Biochemist: The target is an Hpt domain-containing protein from an Acholeplasmataceae bacterium, possibly one domain of it: MKYSVLILGPVAEIFLEDCRIDFNPEASDFRGYDLVADLKTGLIHIPPTGESVPFPERDYRQVLAENLKALAAREYDEKTALEMLAGSRELFENAKRLYLREYRDLTPRLESRYSRREYLKLRELIHKVKGYALYVGGNLLTEVAERLEAELTDGKSDYYHHFIRLHERLLKRIQVENV
The starting binder is a 75-residue minibinder: SQEEKLIKAIERIARQIISKILEFLENSEDDSEDRLEDLFNDMRFYLTLFALAVEKLFEYLEENGGDFFFFRRRR

Here is the predicted structure of the unmutated complex.
């Protein structure tokens, strides 16, 4: 299960490949989700970015699939990373190898700092990932990292679980050897 | 040009390295061994990628930049 989707409102049961879909018209906390389809307001919320887009009243399954595909393309931007590395596939593959070596086991380190409320140390780890992620195509992770880094100075952590999900998905994508 | 792209990539990576060094120097009132280890770990990614990018530039110049190496063939 790759993405988490929340549907607010009455709809027939929907199944999408690589998704966990929750149906909860009473939900008010979106921090566990990548997309929120709000059928009452006609909006799709994208909690990791804080953005909202119109939800056209048509084939709900296809609309959700289109928005997940758009999110996935924003989440991993190989083209921009290659451009930063002079278009060199070799440099890009090495950057991915280096990133995996350094951050394969980052999640336990992040959870340790988070559970202990060590926000200064957590912020330092987030700052490091922010710099490296661009070189491996992790553009959305970098955007979320910047927001999380900023809010941690105010004692807020609303973007933490978005960061963890994006980090784990990025690791899986750069481990794929079919490029 | 591919040479210009490689030079820009090297420059970008070098700026990250310099930034990390300056950050380390500005906070030098802490003298723990842990600070130096953290700097090295922070810089390992960028230093390795810098070395690879520089190697790629010279590899490109040897293969495609005959103008730069034209005068060296006269030894």

Biochemist: Where does the binder sit?

Structural biologist: Its first two helices lie against target helices and a short loop around A86 and S88. From helix 1, binder Q2, K5, L6, A9, R12 and I13 face target M84, L85, A86 and Y135. From helix 2, binder D42, F45, Y46, L49, L52, A53 and K56 face a stretch running from target E90 through L98 to K128, Y132 and Y135. Every structure and every binding outcome here is a model's computed estimate, not a measurement.

Biochemist: Does R12→K improve binding, or is it a liability?

Structural biologist: Neither; it's predicted to be neutral. In helix 1, R12's side chain hydrogen-bonds to the backbone of target M84 and rests against that residue. K12 loses both and only grazes target Y135. The positive charge survives, and the M84 contact probably carries little weight. The template is unchanged.

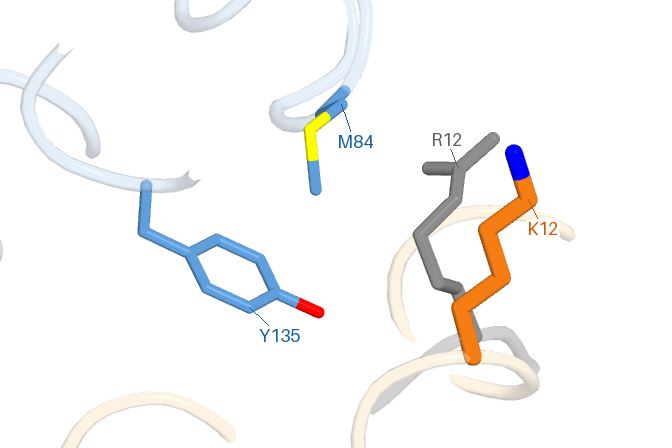
R12→K on the binder, old side chain gray and new one orange, with target M84 and Y135 in blue. Here and below, any dashes link polar atoms that lie close in one sampled model; some don't hold up in repeat predictions, and the text doesn't count them.

Biochemist: Give me a call on A53→R + K56→F: keep, cut, or indifferent?

Structural biologist: Cut; predicted binding worsens greatly. In helix 2 of the template, A53 sits against target L91 and K56 forms a salt bridge with target E90. With both replacements, the model can't place the binder reliably. Arginine is far bulkier than alanine, and phenylalanine can't pair with E90's charge; either could be to blame, and this variant doesn't separate them.

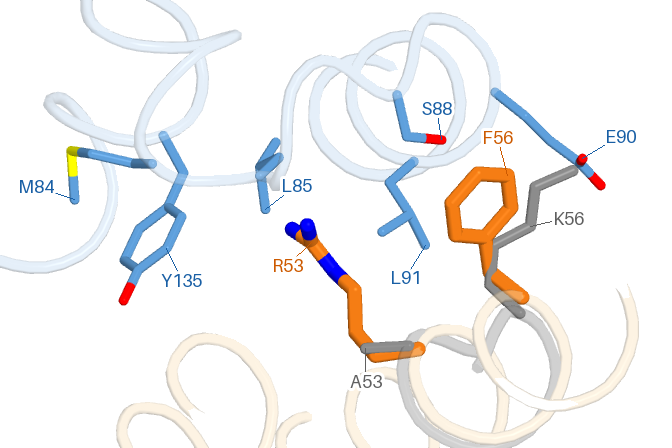
A53→R + K56→F laid onto the earlier design's pose, near target L85, E90 and L91.

Biochemist: Is the L61→A variant predicted to strengthen or weaken binding to the target?

Structural biologist: Neither; predicted binding stays about the same. L61, late in helix 2, has no lasting contact with the target, and neither does A61. Trimming a side chain that the target doesn't feel would be expected to change little. The template stands.

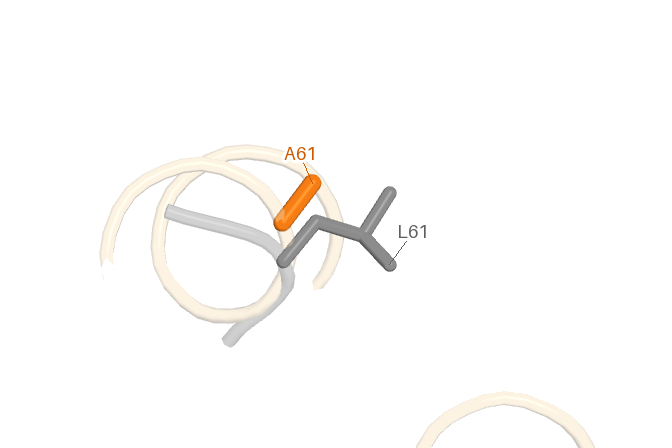
L61→A on the binder, with no target residue close enough to be drawn.

Biochemist: Does L49→S + E59→D give this binder better affinity for the target than the template has?

Structural biologist: No, much poorer affinity is predicted. L49, mid-helix 2, nestles among target L85, A95 and Y135, while E59 sits near target E90, a like charge. The variant has no dependable modelled pose. Serine is small and polar where leucine was greasy, a plausible cause, but E59→D came along too, so the blame isn't settled.

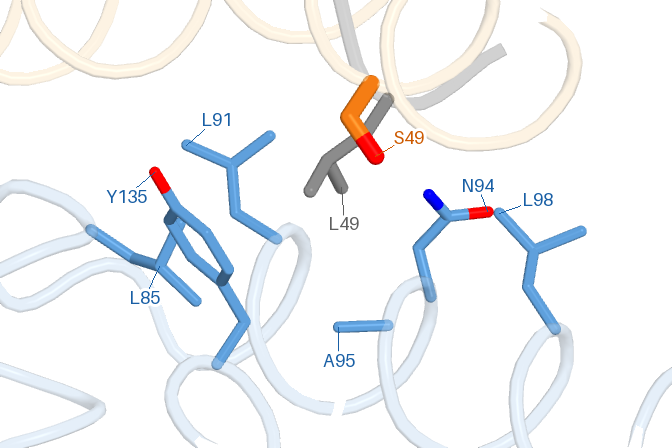
L49→S on the binder, beside target L85, A95, L98 and Y135.

Biochemist: True or false: relative to the template, F45→Y would favor binding to the target.

Structural biologist: False; it's predicted to disfavor binding. F45, in helix 2, touches target L98, Y99, Y132 and Y135. Y45 keeps only L98 and Y132, although binder E23 picks up a hydrogen bond to target H127. The narrower contact may contribute, but it doesn't fully explain the drop. F45 stays.

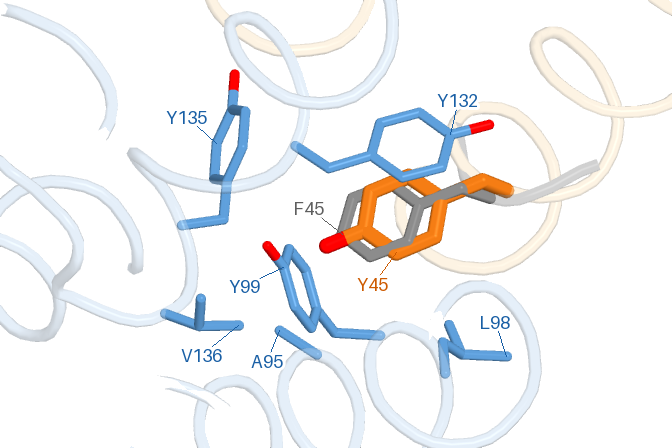
F45→Y on the binder, surrounded by target L98, Y99, Y132 and Y135.

Biochemist: How is the thermodynamic favourability of binding affected by K5→L + L49→Y?

Structural biologist: It goes down sharply, by prediction. K5, near the start of helix 1, lies against target A86; L49 has the L85, A95 and Y135 contacts already described. The model finds no convincing way to dock the variant. Tyrosine is larger and more polar than leucine, so it may not suit that spot, though K5→L could share the blame.

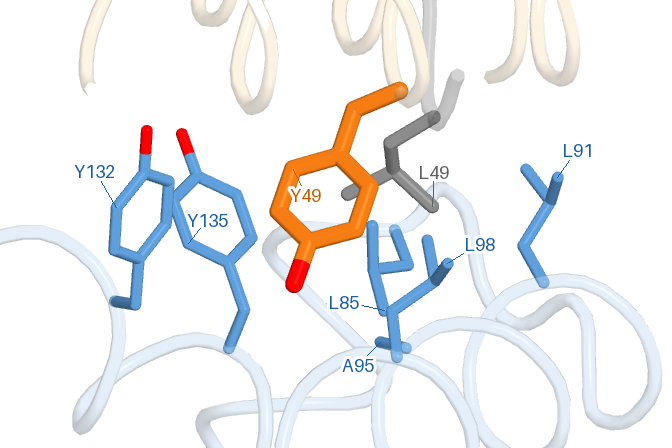
L49→Y on the binder, near target L85, A95, L98 and Y135.

Biochemist: Does L6→R + L49→V improve binding, or is it a liability?

Structural biologist: It's a serious liability, by prediction. L6, in helix 1, rests on target A86, and L49 is the same helix 2 leucine as before. Again the modelled complex can't be trusted. Arginine puts a charge where a hydrophobic side chain sat, and valine is smaller than leucine; which matters more is unresolved.

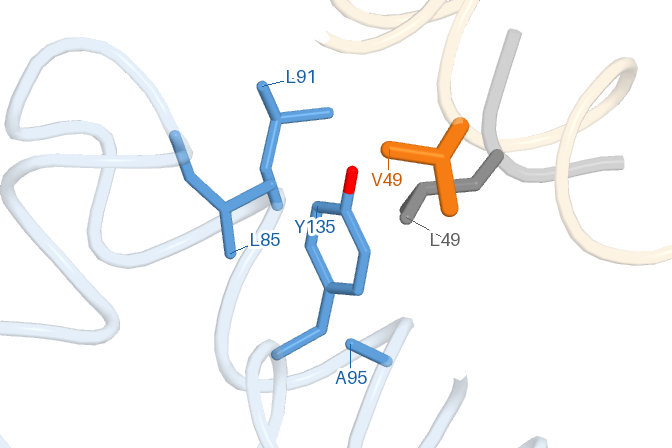
L49→V on the binder, near target L85, L91, A95 and Y135.

Biochemist: Give me a call on L6→Y + I13→L: keep, cut, or indifferent?

Structural biologist: Keep; predicted binding improves. Both helix 1 positions hold their partners: Y6 still lies on target A86, and L13 still meets target Y135. Helix 2 shifts its contacts. L49 trades target L85 and Y135 for N94 and L98, K56 now also rests against target E90, and E59 is no longer close to that like charge. Easing that repulsion may help, but credit can't be split between the two replacements. Y6 and L13 both enter the template.

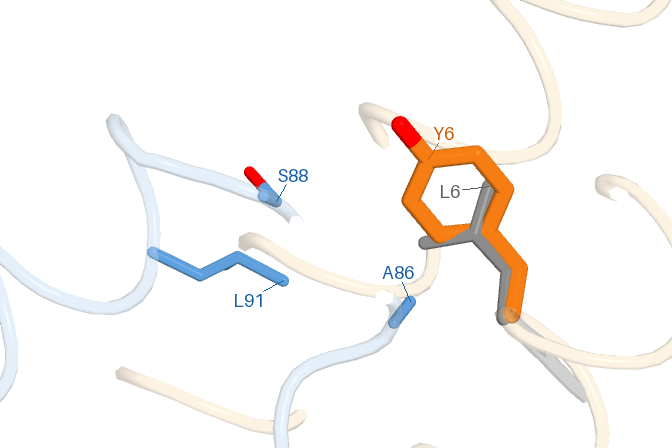
L6→Y on the binder, with target A86, S88 and L91.

Biochemist: Is the A9→I + A53→L variant predicted to strengthen or weaken binding to the target?

Structural biologist: Predicted to weaken it, and by a lot. A9 in helix 1 fits against target L85, and A53 in helix 2 against target L91. Once both are enlarged, no reliable pose emerges. Added bulk at these close-fitting alanines is the likely trouble, but the pair doesn't show which one matters.

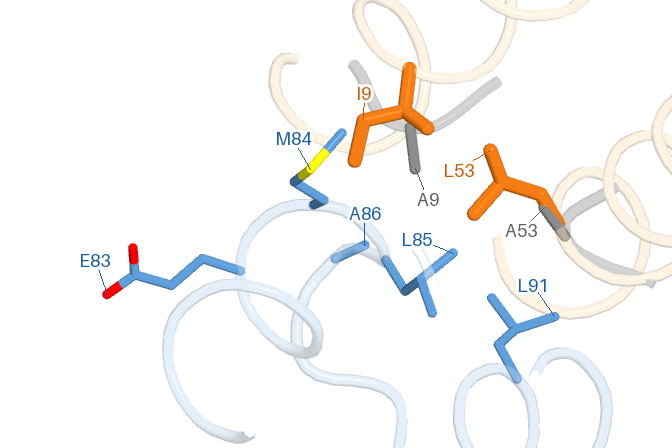
A9→I + A53→L on the binder, with target M84, L85, A86 and L91.

Biochemist: Does A53→Y give this binder better affinity for the target than the template has?

Structural biologist: No, far poorer affinity is predicted. This time A53 changes alone, so the loss belongs to it. The alanine's contact with target L91 gives way to a tyrosine that the model can't seat with any assurance. Size is the probable reason.

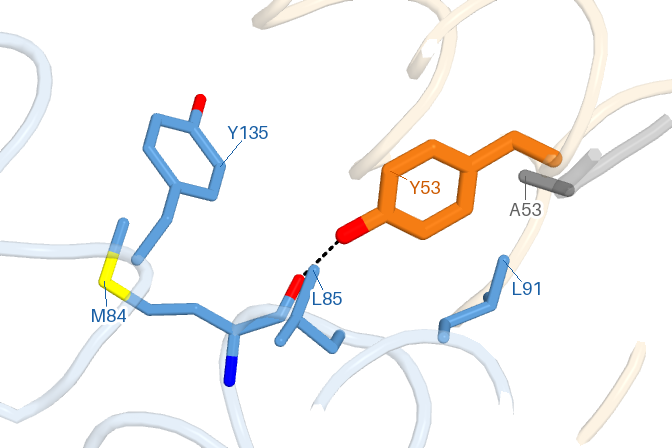
A53→Y on the binder, near target M84, L85, L91 and Y135.

Biochemist: True or false: relative to the template, K20→E would favor binding to the target.

Structural biologist: False; binding is predicted to be unaffected. K20, toward the end of helix 1, only brushes target H127, and so does E20. Elsewhere, target K128 swaps its salt bridge with binder D38 for one with binder D42. Reversing a charge at such a marginal contact seems to cost little.

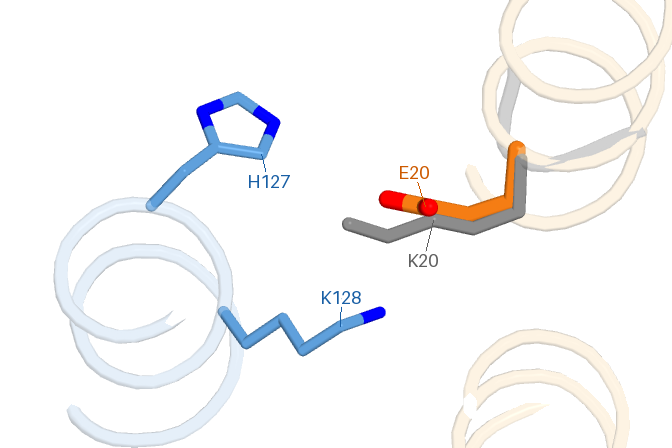
K20→E on the binder, with target H127 and K128.

Biochemist: How is the thermodynamic favourability of binding affected by K20→L + F45→T?

Structural biologist: It's essentially unaffected, by prediction. L20 has a glancing contact with target K128 instead of H127. T45 keeps target L98 and Y132 but loses Y135. Binder R44 drops its salt bridge with target E102, while binder R35 and D38 gain salt bridges with target E124 and R109. Those new pairs may offset the losses. Still, Y45 kept the same two neighbors as T45 and fared worse, so contacts alone don't explain this position.

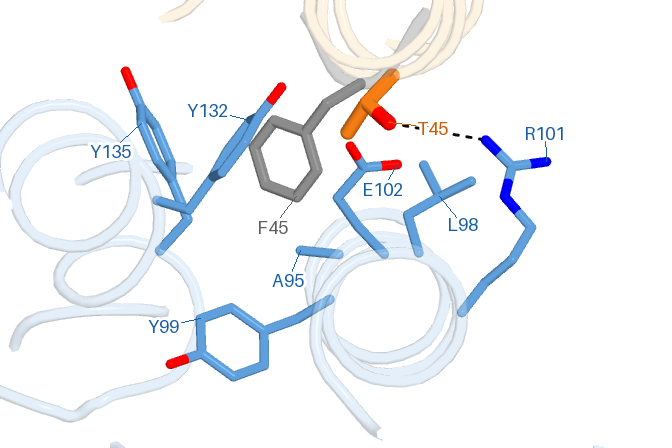
F45→T on the binder, near target L98, E102, Y132 and Y135.

Biochemist: Does R12→L + Y46→F improve binding, or is it a liability?

Structural biologist: Neither; the prediction is neutral. R12's hydrogen bond to the backbone of target M84 disappears, leaving L12 lightly touching M84 and Y135. In helix 2, F46 loses Y46's hydrogen bond to the backbone of target G131 but stays against target Y132 and Y135. The retained aromatic ring may be what counts at 46, although two opposing effects could also cancel.

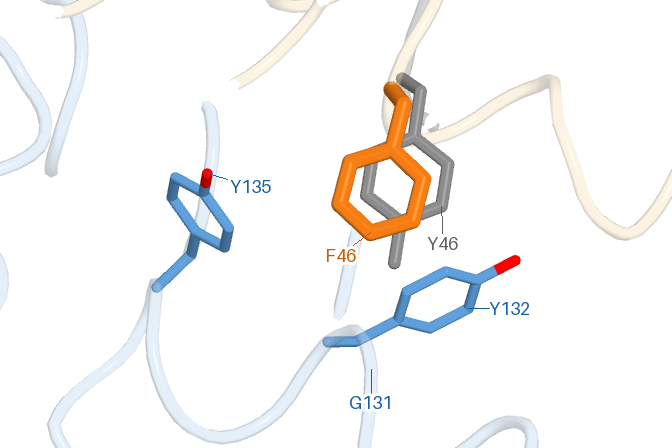
Y46→F on the binder, with target G131, Y132 and Y135.

Biochemist: Give me a call on Q2→A + Y6→L: keep, cut, or indifferent?

Structural biologist: Cut; predicted binding worsens. Q2's side chain hydrogen-bonds to the backbone of target A86, and A2 has nothing comparable to offer. L6, the starting residue, still covers A86. Binder D42 and K56 gain contacts with target Y132 and S88, evidently not enough to compensate. The lost hydrogen bond may matter, but so may the missing tyrosine. Q2 and Y6 stay.

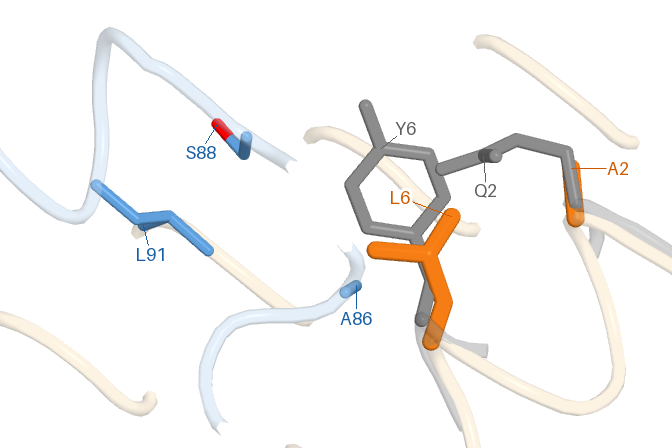
Q2→A + Y6→L on the binder, with target A86, S88 and L91.

Biochemist: Is the E23→Q variant predicted to strengthen or weaken binding to the target?

Structural biologist: Neither; predicted binding stays about the same. E23, near the end of helix 1, is in fleeting contact with target H127, and Q23 is no different. Glutamine is similar in size and still polar, so removing the charge here appears to matter little.

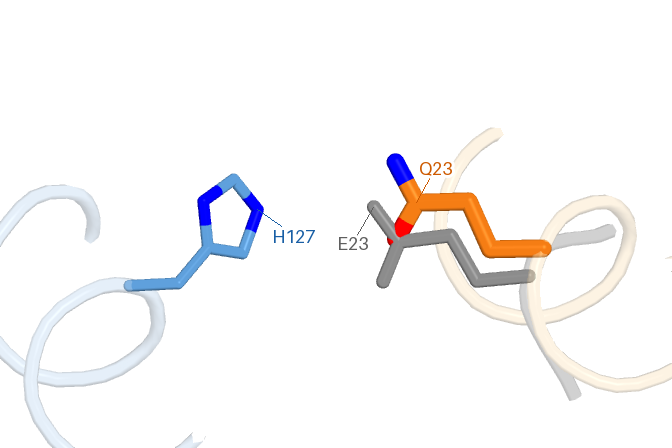
E23→Q on the binder, with target H127.

Biochemist: Does F45→R give this binder better affinity for the target than the template has?

Structural biologist: Yes, better affinity is predicted. R45 gives up target Y135 but holds L98 and Y132, and it adds a salt bridge with target E102 and a hydrogen bond to target Y103. Binder Q16 now hydrogen-bonds to Y135 and to the backbone of G131. In exchange, D42 loses a hydrogen bond to target Y132, and R44 its salt bridge with E102. Arginine's charge, opposite to E102's, is a likely source of the gain. R45 joins Y6 and L13 in the template.

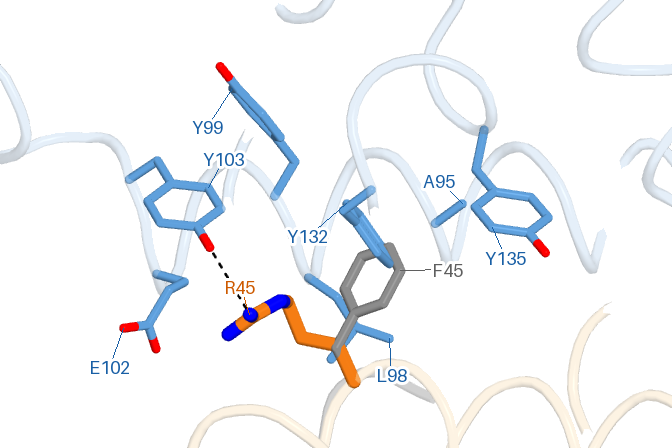
F45→R on the binder, with target L98, E102, Y103 and Y132.

Biochemist: True or false: relative to the template, R45→T would favor binding to the target.

Structural biologist: False; it's predicted to disfavor binding. T45 keeps only target Y132, losing L98, E102 and Y103. Binder D38 exchanges target K128 for R109, D34 pairs with target R113, and Y46 loses its packing against G131 and Y135. Threonine is short and uncharged, so it can't replace the salt bridge to E102. R45 stays.

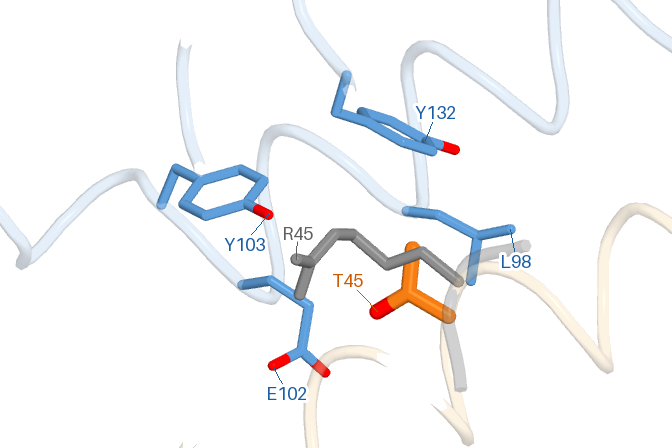
R45→T on the binder, with target L98, E102, Y103 and Y132.

Biochemist: Which design finishes as the overall best?

Structural biologist: The one carrying L6→Y, I13→L and F45→R, predicted to bind far better than the start: SQEEKYIKAIERLARQIISKILEFLENSEDDSEDRLEDLFNDMRRYLTLFALAVEKLFEYLEENGGDFFFFRRRR

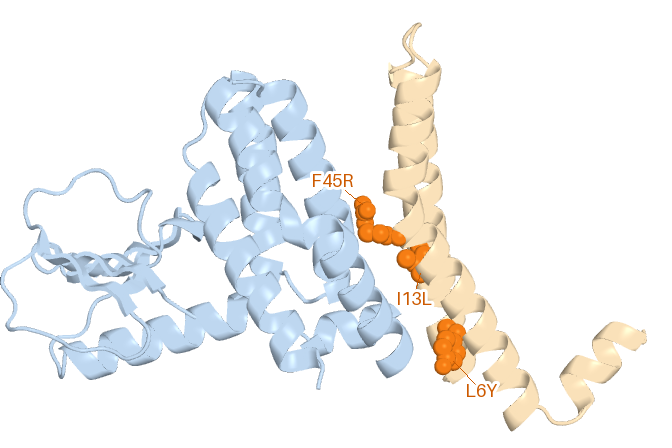
The whole final complex, target pale blue and binder pale orange, with the side chains that differ from the start as orange spheres.

Biochemist: So what does this target want from a binder?

Structural biologist: The predictions favor a long, positively charged side chain at 45, reaching target E102 and Y103 while covering L98 and Y132. Phenylalanine and threonine look weaker there, and tyrosine fell below phenylalanine.

At 53 they favor a small residue against target L91: tyrosine alone was ruinous, and arginine and leucine failed in company. Alanine at 9 looks similar, on thinner evidence. Leucine looks best at 49, since serine, tyrosine and valine all failed, though always alongside another replacement.

On helix 1, tyrosine at 6 with leucine at 13 is favored as a pair, and glutamine at 2 is worth keeping, with its own share unproven. An aromatic at 46 suits target Y132 and Y135. Acids at 38 and 42 suit target K128, and a lysine at 56 suits target E90, though none of these three was tested alone.

Positions 12, 20, 23 and 61 appear tolerant, so they are better places to adjust other properties than to seek affinity. Above all, avoid bulk at 53, and be wary of polar or resized side chains at 49.